The target is GlcR, a helix-turn-helix transcriptional repressor from an unclassified Streptomyces, and the chain used here may be a single domain of it. Its site combines exposed strand backbone with a largely nonpolar surface bordered by charged residues.

Target sequence: MVTNARRVLDVFAGCEGIRLIALGGEYSRTHDSFLGMPCVEAVEALSVDLVAVSTSAVDARTAYHQEQDVVLVKRAMLTSAATKVMLMDHTKLARTALHRVGPVGDLDHLVVDDGADADLLGKLRERTRVTVAEVAP

Starting 65-residue minibinder: DDESRIYFILSRPKFRIMMRAILRVLRKMLGDDEEEEPEDDEEVIEEFVEYLRKRNIKLIFDFDD

Predicted structure:
């Protein structure tokens, strides 16, 4: 498993069954993760089976993020993987931001919680496979 | 060590939901979608790790809430 997120590292640090690779770089307090060119270069050196990434905004065609440093890392992660999965909170749907991460059509799978608008889900399903994840009480 | 992981999992319900969703996607992709999903959220971490190990899956996971 590979990650730049401190919280993901904390969850898996005690797991002996997997190899854990921590990506370093410039620490972002806002994201509690590592960013910057050292992180991008480390990701670009990898070839992985699957990436699961989140972002801050997705409309019917495109995924976005408000911060360029985040976009650079997320693009590198998506490029390094054979299967591309994006994870979204429904509140971030039908929104845009300054920086494009990439087209929704490049994703193999989009995962959204069960609060998403049905018309928007229909439009997203024209471009990628969409899985609705139940938010259990 | 285990206490820290349990506290993080319990305080971050979106993290657990997304892990279940990733596990479901992986199982569907690899033809294992007939397997039962864990009922206990704490078991989700163990199932996720065991699945990655058994199938030798190289995964990048980036979740910023």
């Amino acid at each position: 498993m590979v990650t730049n997120a401190r919280r993901v590292l904390d969850v898996f640090a005690g797991c002996e069954g997997i190899r854990l690779i921590a990506l370093g770089g410039e620490y972002s307090r806002t994201h509690d993760s590592f960013l910057g060119m050292p992180c991008v270069e480390a990701v670009e050196a990898l070839s992985v089976d699957l990436v699961a990434v989140s972002t801050s905004a997705v409309d019917a065609r495109t995924a976005y993020h408000q911060e360029q440093d985040v976009v650079l890392v997320k693009r590198a992660m998506l490029t390094s993987a054979a299967t591309k999965v994006m994870l979204m909170d429904h509140t971030k749907l039908a929104r845009t931001a300054l920086h494009r991460v990439g087209p929704v059509g490049d994703l193999d799978h989009l995962v959204v919680d069960d609060g998403a608008d049905a018309d928007l889900l229909g439009k997203l399903r024209e471009r990628t496979r969409v899985t609705v994840a139940e938010v259990a009480p | 060590d285990d206490e820290s992981r349990i506290y993080f999992i319990l305080s971050r319900p979106k993290f657990r939901i997304m892990m279940r969703a990733i596990l479901r996607v992986l199982r569907k992709m690899l033809g294992d979608d007939e397997e039962e999903e864990p009922e206990d959220d704490e078991e989700v971490i163990e199932e996720f790790v065991e699945y990655l190990r058994k199938r030798n899956i190289k995964l990048i996971f980036d979740f910023d809430d």

All structures and outcomes described here are computational predictions, plausible but not verified by measurement.

The binder has three helices and a strand. The strand hydrogen-bonds to the target's backbone at V2 on one side and from D49 to S54 on the other, while the second helix lies across target L50, L87 and V111. Each candidate carries substitutions in the binder and is compared with the incumbent, the best design so far.

Per the model, K14L+L59E probably lowers affinity sharply, and the starting design stays. Binder K14 forms a salt bridge with target D89, and binder L59 rests against target L50. The candidate has no reliable pose, but it plausibly suffers from removing a charge pair while placing a carboxylate on a nonpolar surface.

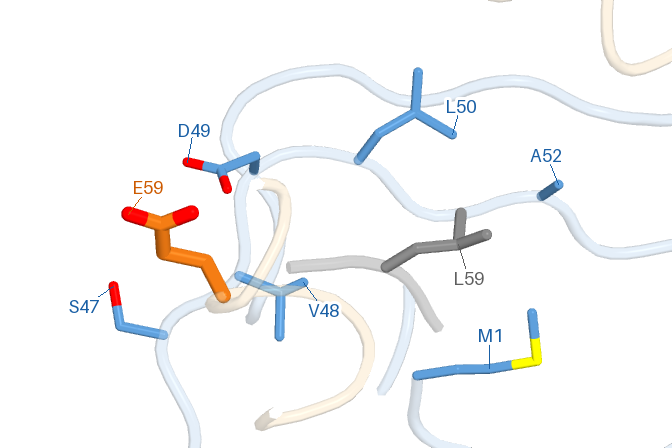
L59E, overlaid on the earlier design's pose, near target M1, D49 and L50, with the old side chain gray, the new one orange and target residues blue. These views use one predicted model apiece and draw its polar contacts as dashes; only those that persist from model to model count as bonds in the text.

In the V25I+K58T+F61V candidate, the predicted hold on the target is about the same, so the incumbent remains. The larger I25 adds contact with target L50 and V85, and T58 gains hydrogen bonds to target D49. V61 gives up target F12 and A52 but meets M1 and keeps its backbone bonds. Gains and losses may cancel.

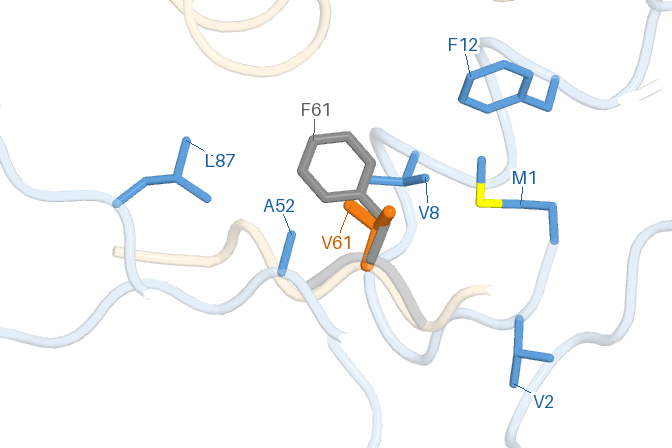
F61V beside target M1, V8, F12 and A52.

Against the incumbent, R5F+R12D+L59S+F63T loses on predicted affinity and is set aside. The model cannot place it with confidence. Serine offers little to replace leucine's packing on target L50, although the cause could lie with any of the four substitutions.

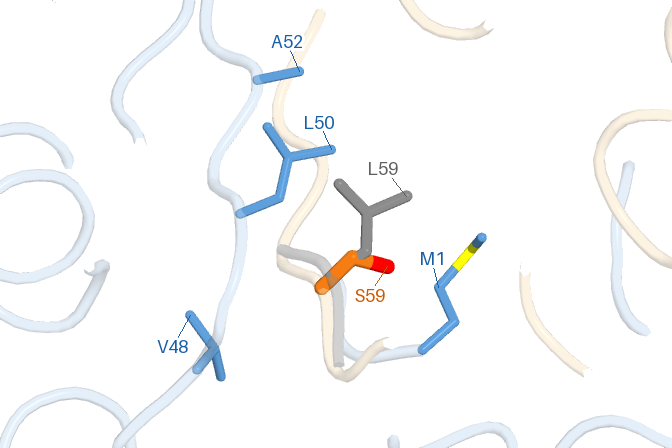
L59S beside target M1, V48 and L50.

With F15H+L59M+I60L+D62E introduced, computed affinity falls, and the incumbent stands. Again the pose is uncertain. Histidine is more polar than the phenylalanine that covers target V8 and V11, and three closely spaced strand residues change at once, so even fairly conservative replacements may add up to a poor fit.

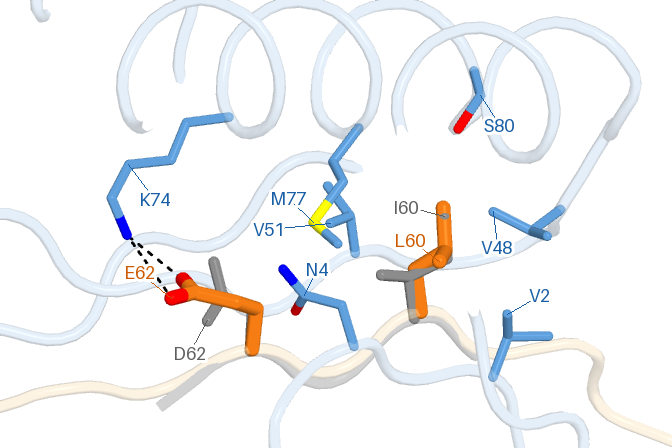
I60L and D62E near target V48, V51, K74 and M77.

F8S+F48A+V49I+F61R seems, in the model, to diminish affinity, and it is dropped. No dependable pose emerges. Binder F48, V49 and F61 all touch target F12, so shrinking one and giving another a charge could disrupt this nonpolar cluster. Binder F8, which leans on target R7, also loses its ring.

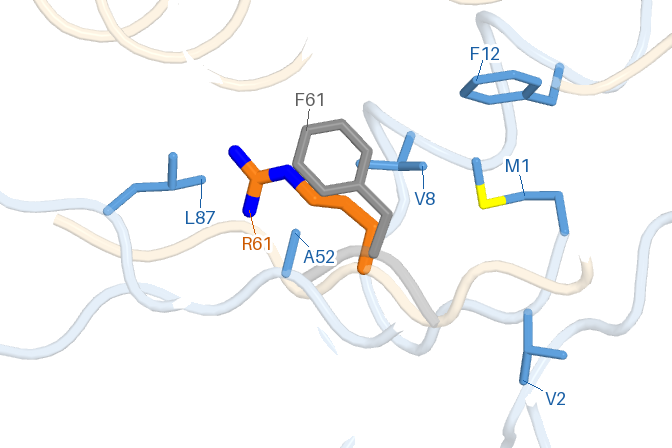
F61R beside target V8, F12 and A52.

The model indicates that I17M+F63Y probably boosts affinity, and this candidate becomes the incumbent. The longer methionine in the second helix reaches target A133 as well as V135. Just past the strand, Y63 settles against target R7 and V8, where phenylalanine only grazes the surface. Either extension may account for the gain.

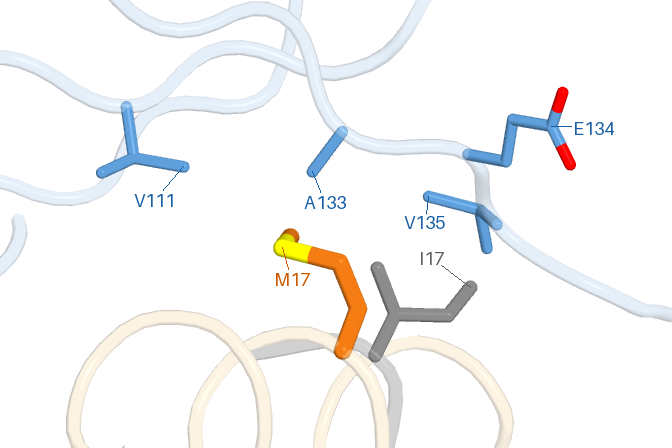
I17M beside target A133 and V135.

In the K14V+A21Y+R53S+D62M candidate, the predicted hold is much weaker, and nothing is kept. With no trustworthy pose, only the old contacts offer clues. Tyrosine may be too large where alanine meets target V111, serine may fall short of target G17, and methionine cannot retain the salt bridge to target K74.

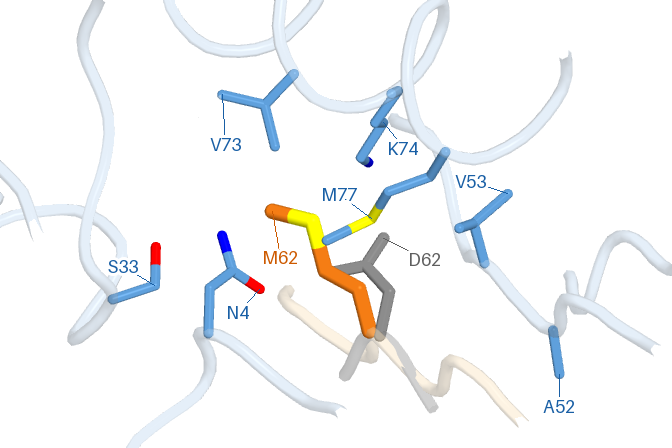
D62M beside target V53, K74 and M77.

Compared with the incumbent, R16H+V25Q+I57V+I60M loses on modelled affinity and is discarded. Binder positions 16 and 57 hardly engage the target before or after. Q25 adds a hydrogen bond to target H109, and M60 extends to target V43. The contacts do not explain the loss, though a polar amide against target L50 and V85 may carry a desolvation cost.

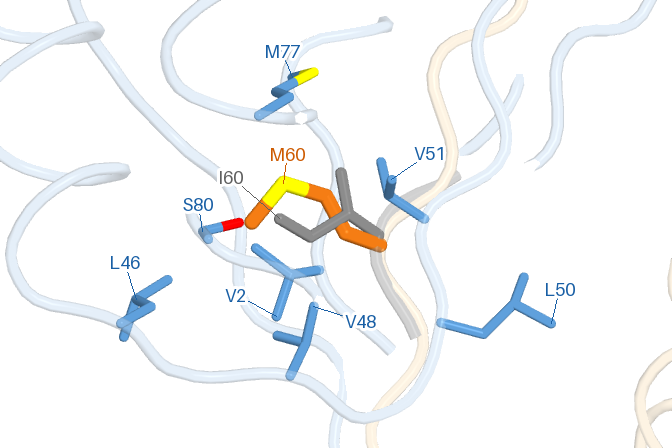
I60M beside target V48, V51 and M77.

With R5K+L52Q+F61V+D62W introduced, predicted affinity rises, and all four are carried forward. W62 surrenders the salt bridge to target K74 but spreads across target N4, L35, V70, V73, K74 and M77, hydrogen-bonding to S33. A broad indole with one donor suits such a mostly nonpolar hollow with a polar rim. Binder Q52 bonds to the backbone of target R19, while K5 slips away from target D10 and V61 from target F12. Tryptophan is a plausible contributor, but it is not tested alone.

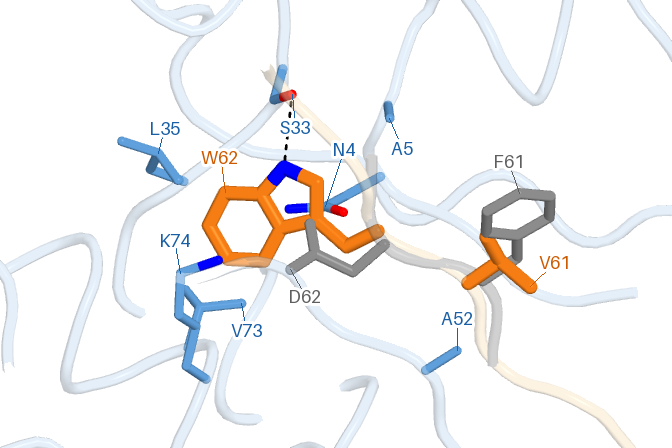
D62W and F61V near target N4, S33, L35, V73 and K74.

I6V+R12D+I60L appears to enhance modelled affinity, giving a new incumbent. D12 replaces a likely repulsion from target R7 with a salt bridge, V6 packs against target V11, and L60 keeps the same partners as isoleucine. R12D and I60L each appear in an earlier losing candidate, a reminder that a group's result is no verdict on its members.

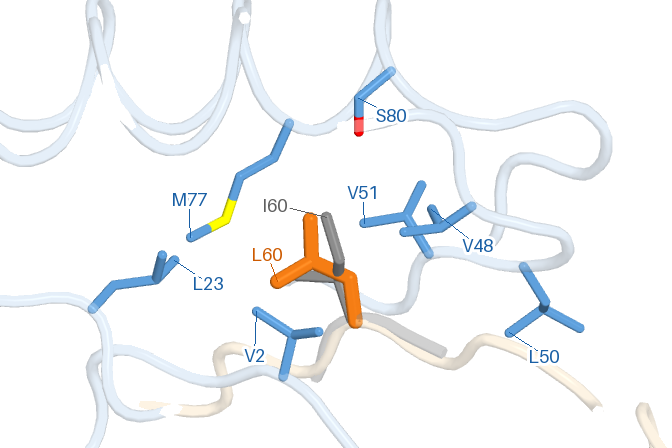
I60L beside target V2, V48, V51 and M77.

According to the model, V6F+Y63F probably lowers affinity, and neither is adopted. F6 leaves target V11 and only brushes C15, suggesting that the ring does not fit where valine does. Without its hydroxyl, residue 63 keeps target L87 but loses S54.

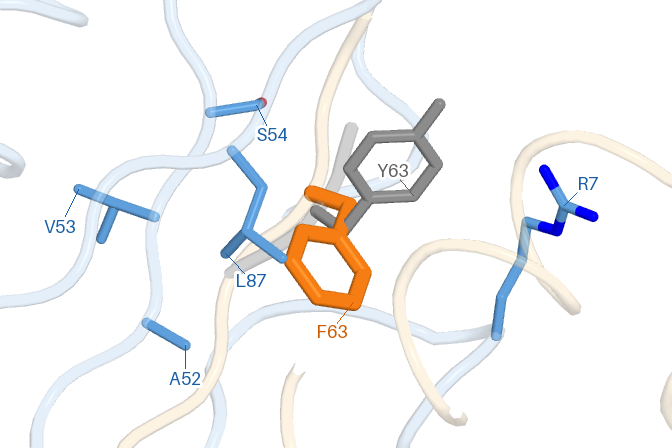
Y63F beside target S54 and L87.

In the R24M+K28M+F48L+V61Y candidate, the computed hold is weaker, so the incumbent continues. M24 gains target V111, M28 removes a like charge near target R129, and Y61 trades target M1 for A52 and L87. However, L48 scarcely reaches target F12, and binder V6 and F15 lose packing on the target helix spanning R7 to V11. Those losses may outweigh the additions.

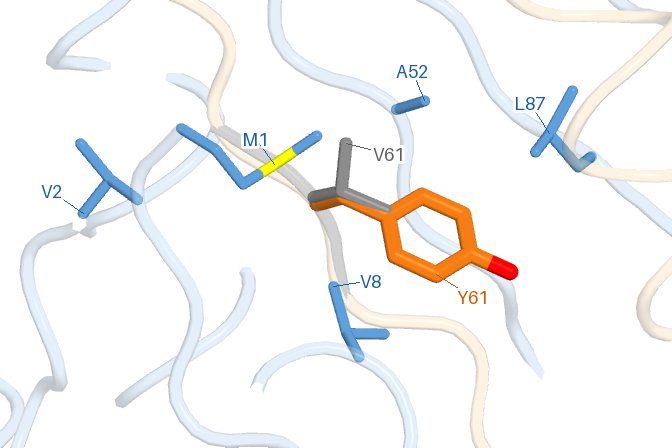
V61Y beside target M1, V8, A52 and L87.

Against the incumbent, R53K+I57V+L60H+Y63L roughly ties on predicted affinity and does not displace it. H60 loses target V48 but hydrogen-bonds to target N4 and preserves the strand pairing. K53 and L63 make only glancing contact, as does position 57 before and after. The new bond may offset the thinner packing.

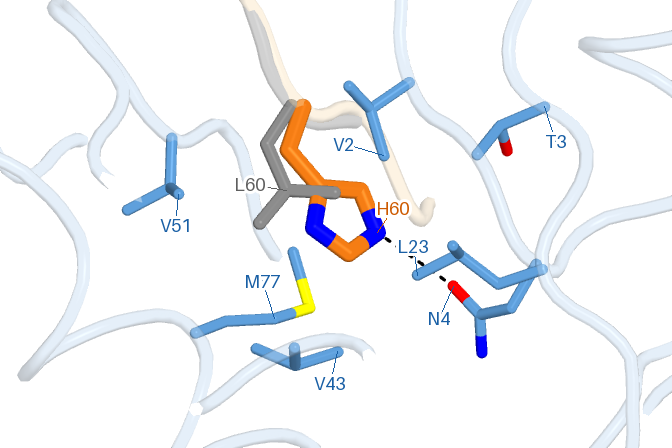
L60H beside target V2, N4, V51 and M77.

With L60M+D65N introduced, modelled affinity holds about steady, and the incumbent is retained. M60 adds target V43 to leucine's partners. At the binder's tip, N65 gives up a salt bridge to target K92 and a backbone bond to R7, but also escapes the like charge of target D89, which may explain the small net effect.

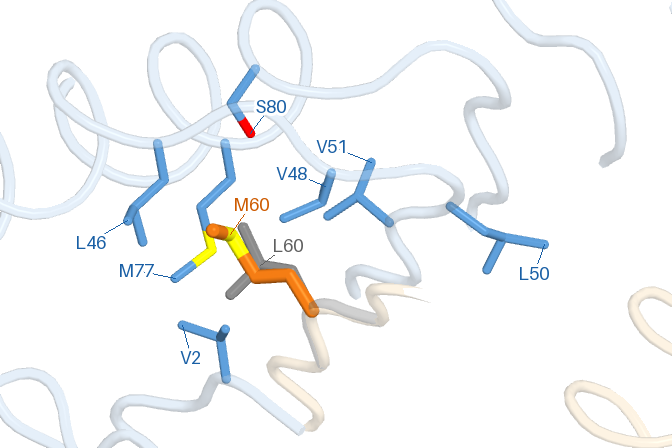
L60M beside target V48, V51 and M77.

K28E+K58S+W62D seems to reduce predicted affinity and is not taken up. E28 pairs with target R129, S58 hydrogen-bonds to target D49, and D62 restores the salt bridge to target K74. Yet the tryptophan's contacts with target L35, V70 and V73 vanish, and binder Y63 loses its packing. The new polar bonds apparently cannot replace that buried surface.

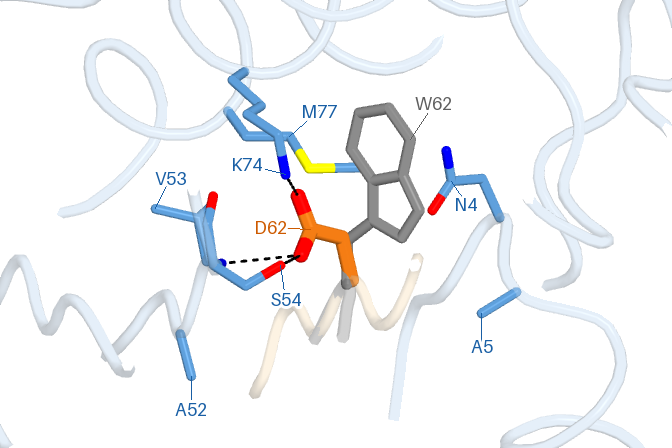
W62D beside target N4, V53, K74 and M77.

Per the model, F15Y+A21K+I45W+D65A probably lowers affinity a great deal, leaving the incumbent in place. K21 brings a charge against nonpolar target L87, V111 and A133. Y15 loses target V11, W45 finds no target partners beyond isoleucine's V11 and F12, and A65 forfeits the salt bridge to target K92. Binder V6 and I9 also lose contacts, so crowding and a partly buried charge are both possible causes.

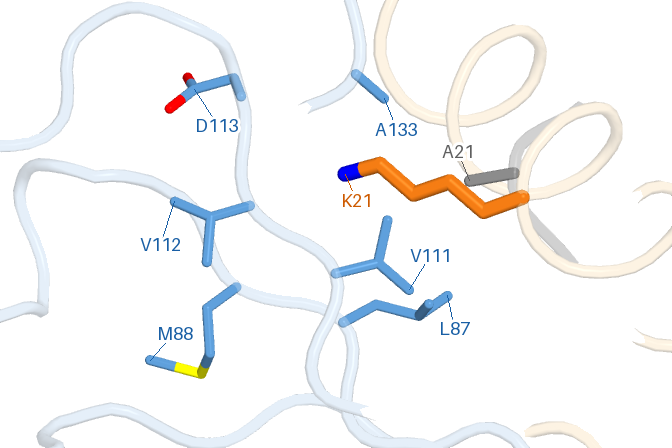
A21K beside target L87, V111 and A133.

The best design overall combines I17M+F63Y, R5K+L52Q+F61V+D62W and I6V+R12D+I60L. It has a confidently modelled interface and is predicted to bind far better than the starting design.

Final sequence: DDESKVYFILSDPKFRMMMRAILRVLRKMLGDDEEEEPEDDEEVIEEFVEYQRKRNIKLLVWYDD

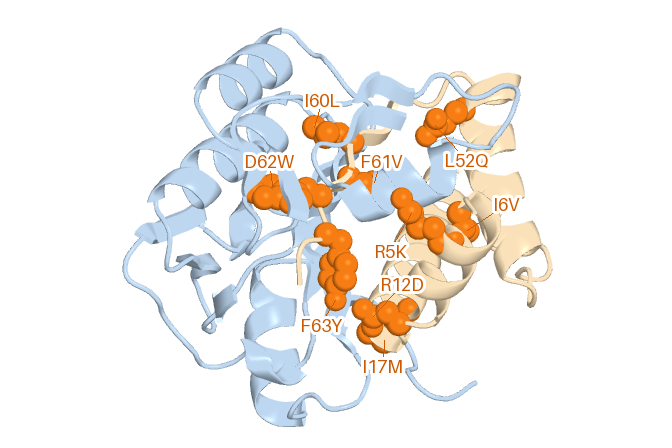
The final complex, with the target pale blue, the binder pale orange and side chains that differ from the start as orange spheres.

The predictions favor a binder whose strand, residues 58 to 62, pairs with the target's backbone and presents mostly nonpolar side chains. The preferred set is leucine at 59 against target L50, leucine or methionine at 60 against target V51 and M77, valine at 61, and tryptophan at 62 in the hollow by target L35 and V73, followed by tyrosine at 63. Position 60 also tolerates histidine in one combination.

On the helices, the favored designs cover target V8, V11 and F12 with binder V6, F15, I45 and F48, and the surface from target L50 to V135 with binder M17, M18, I22 and L26. Charges belong at the rim, where binder D12, K14 and D64 meet target R7, D89 and K74. Although no substitution is tested alone, the predictions argue against polar residues at 59, large or charged ones at 21, a bulky ring at 6, smaller residues at 48, and trading broad nonpolar contact for extra salt bridges.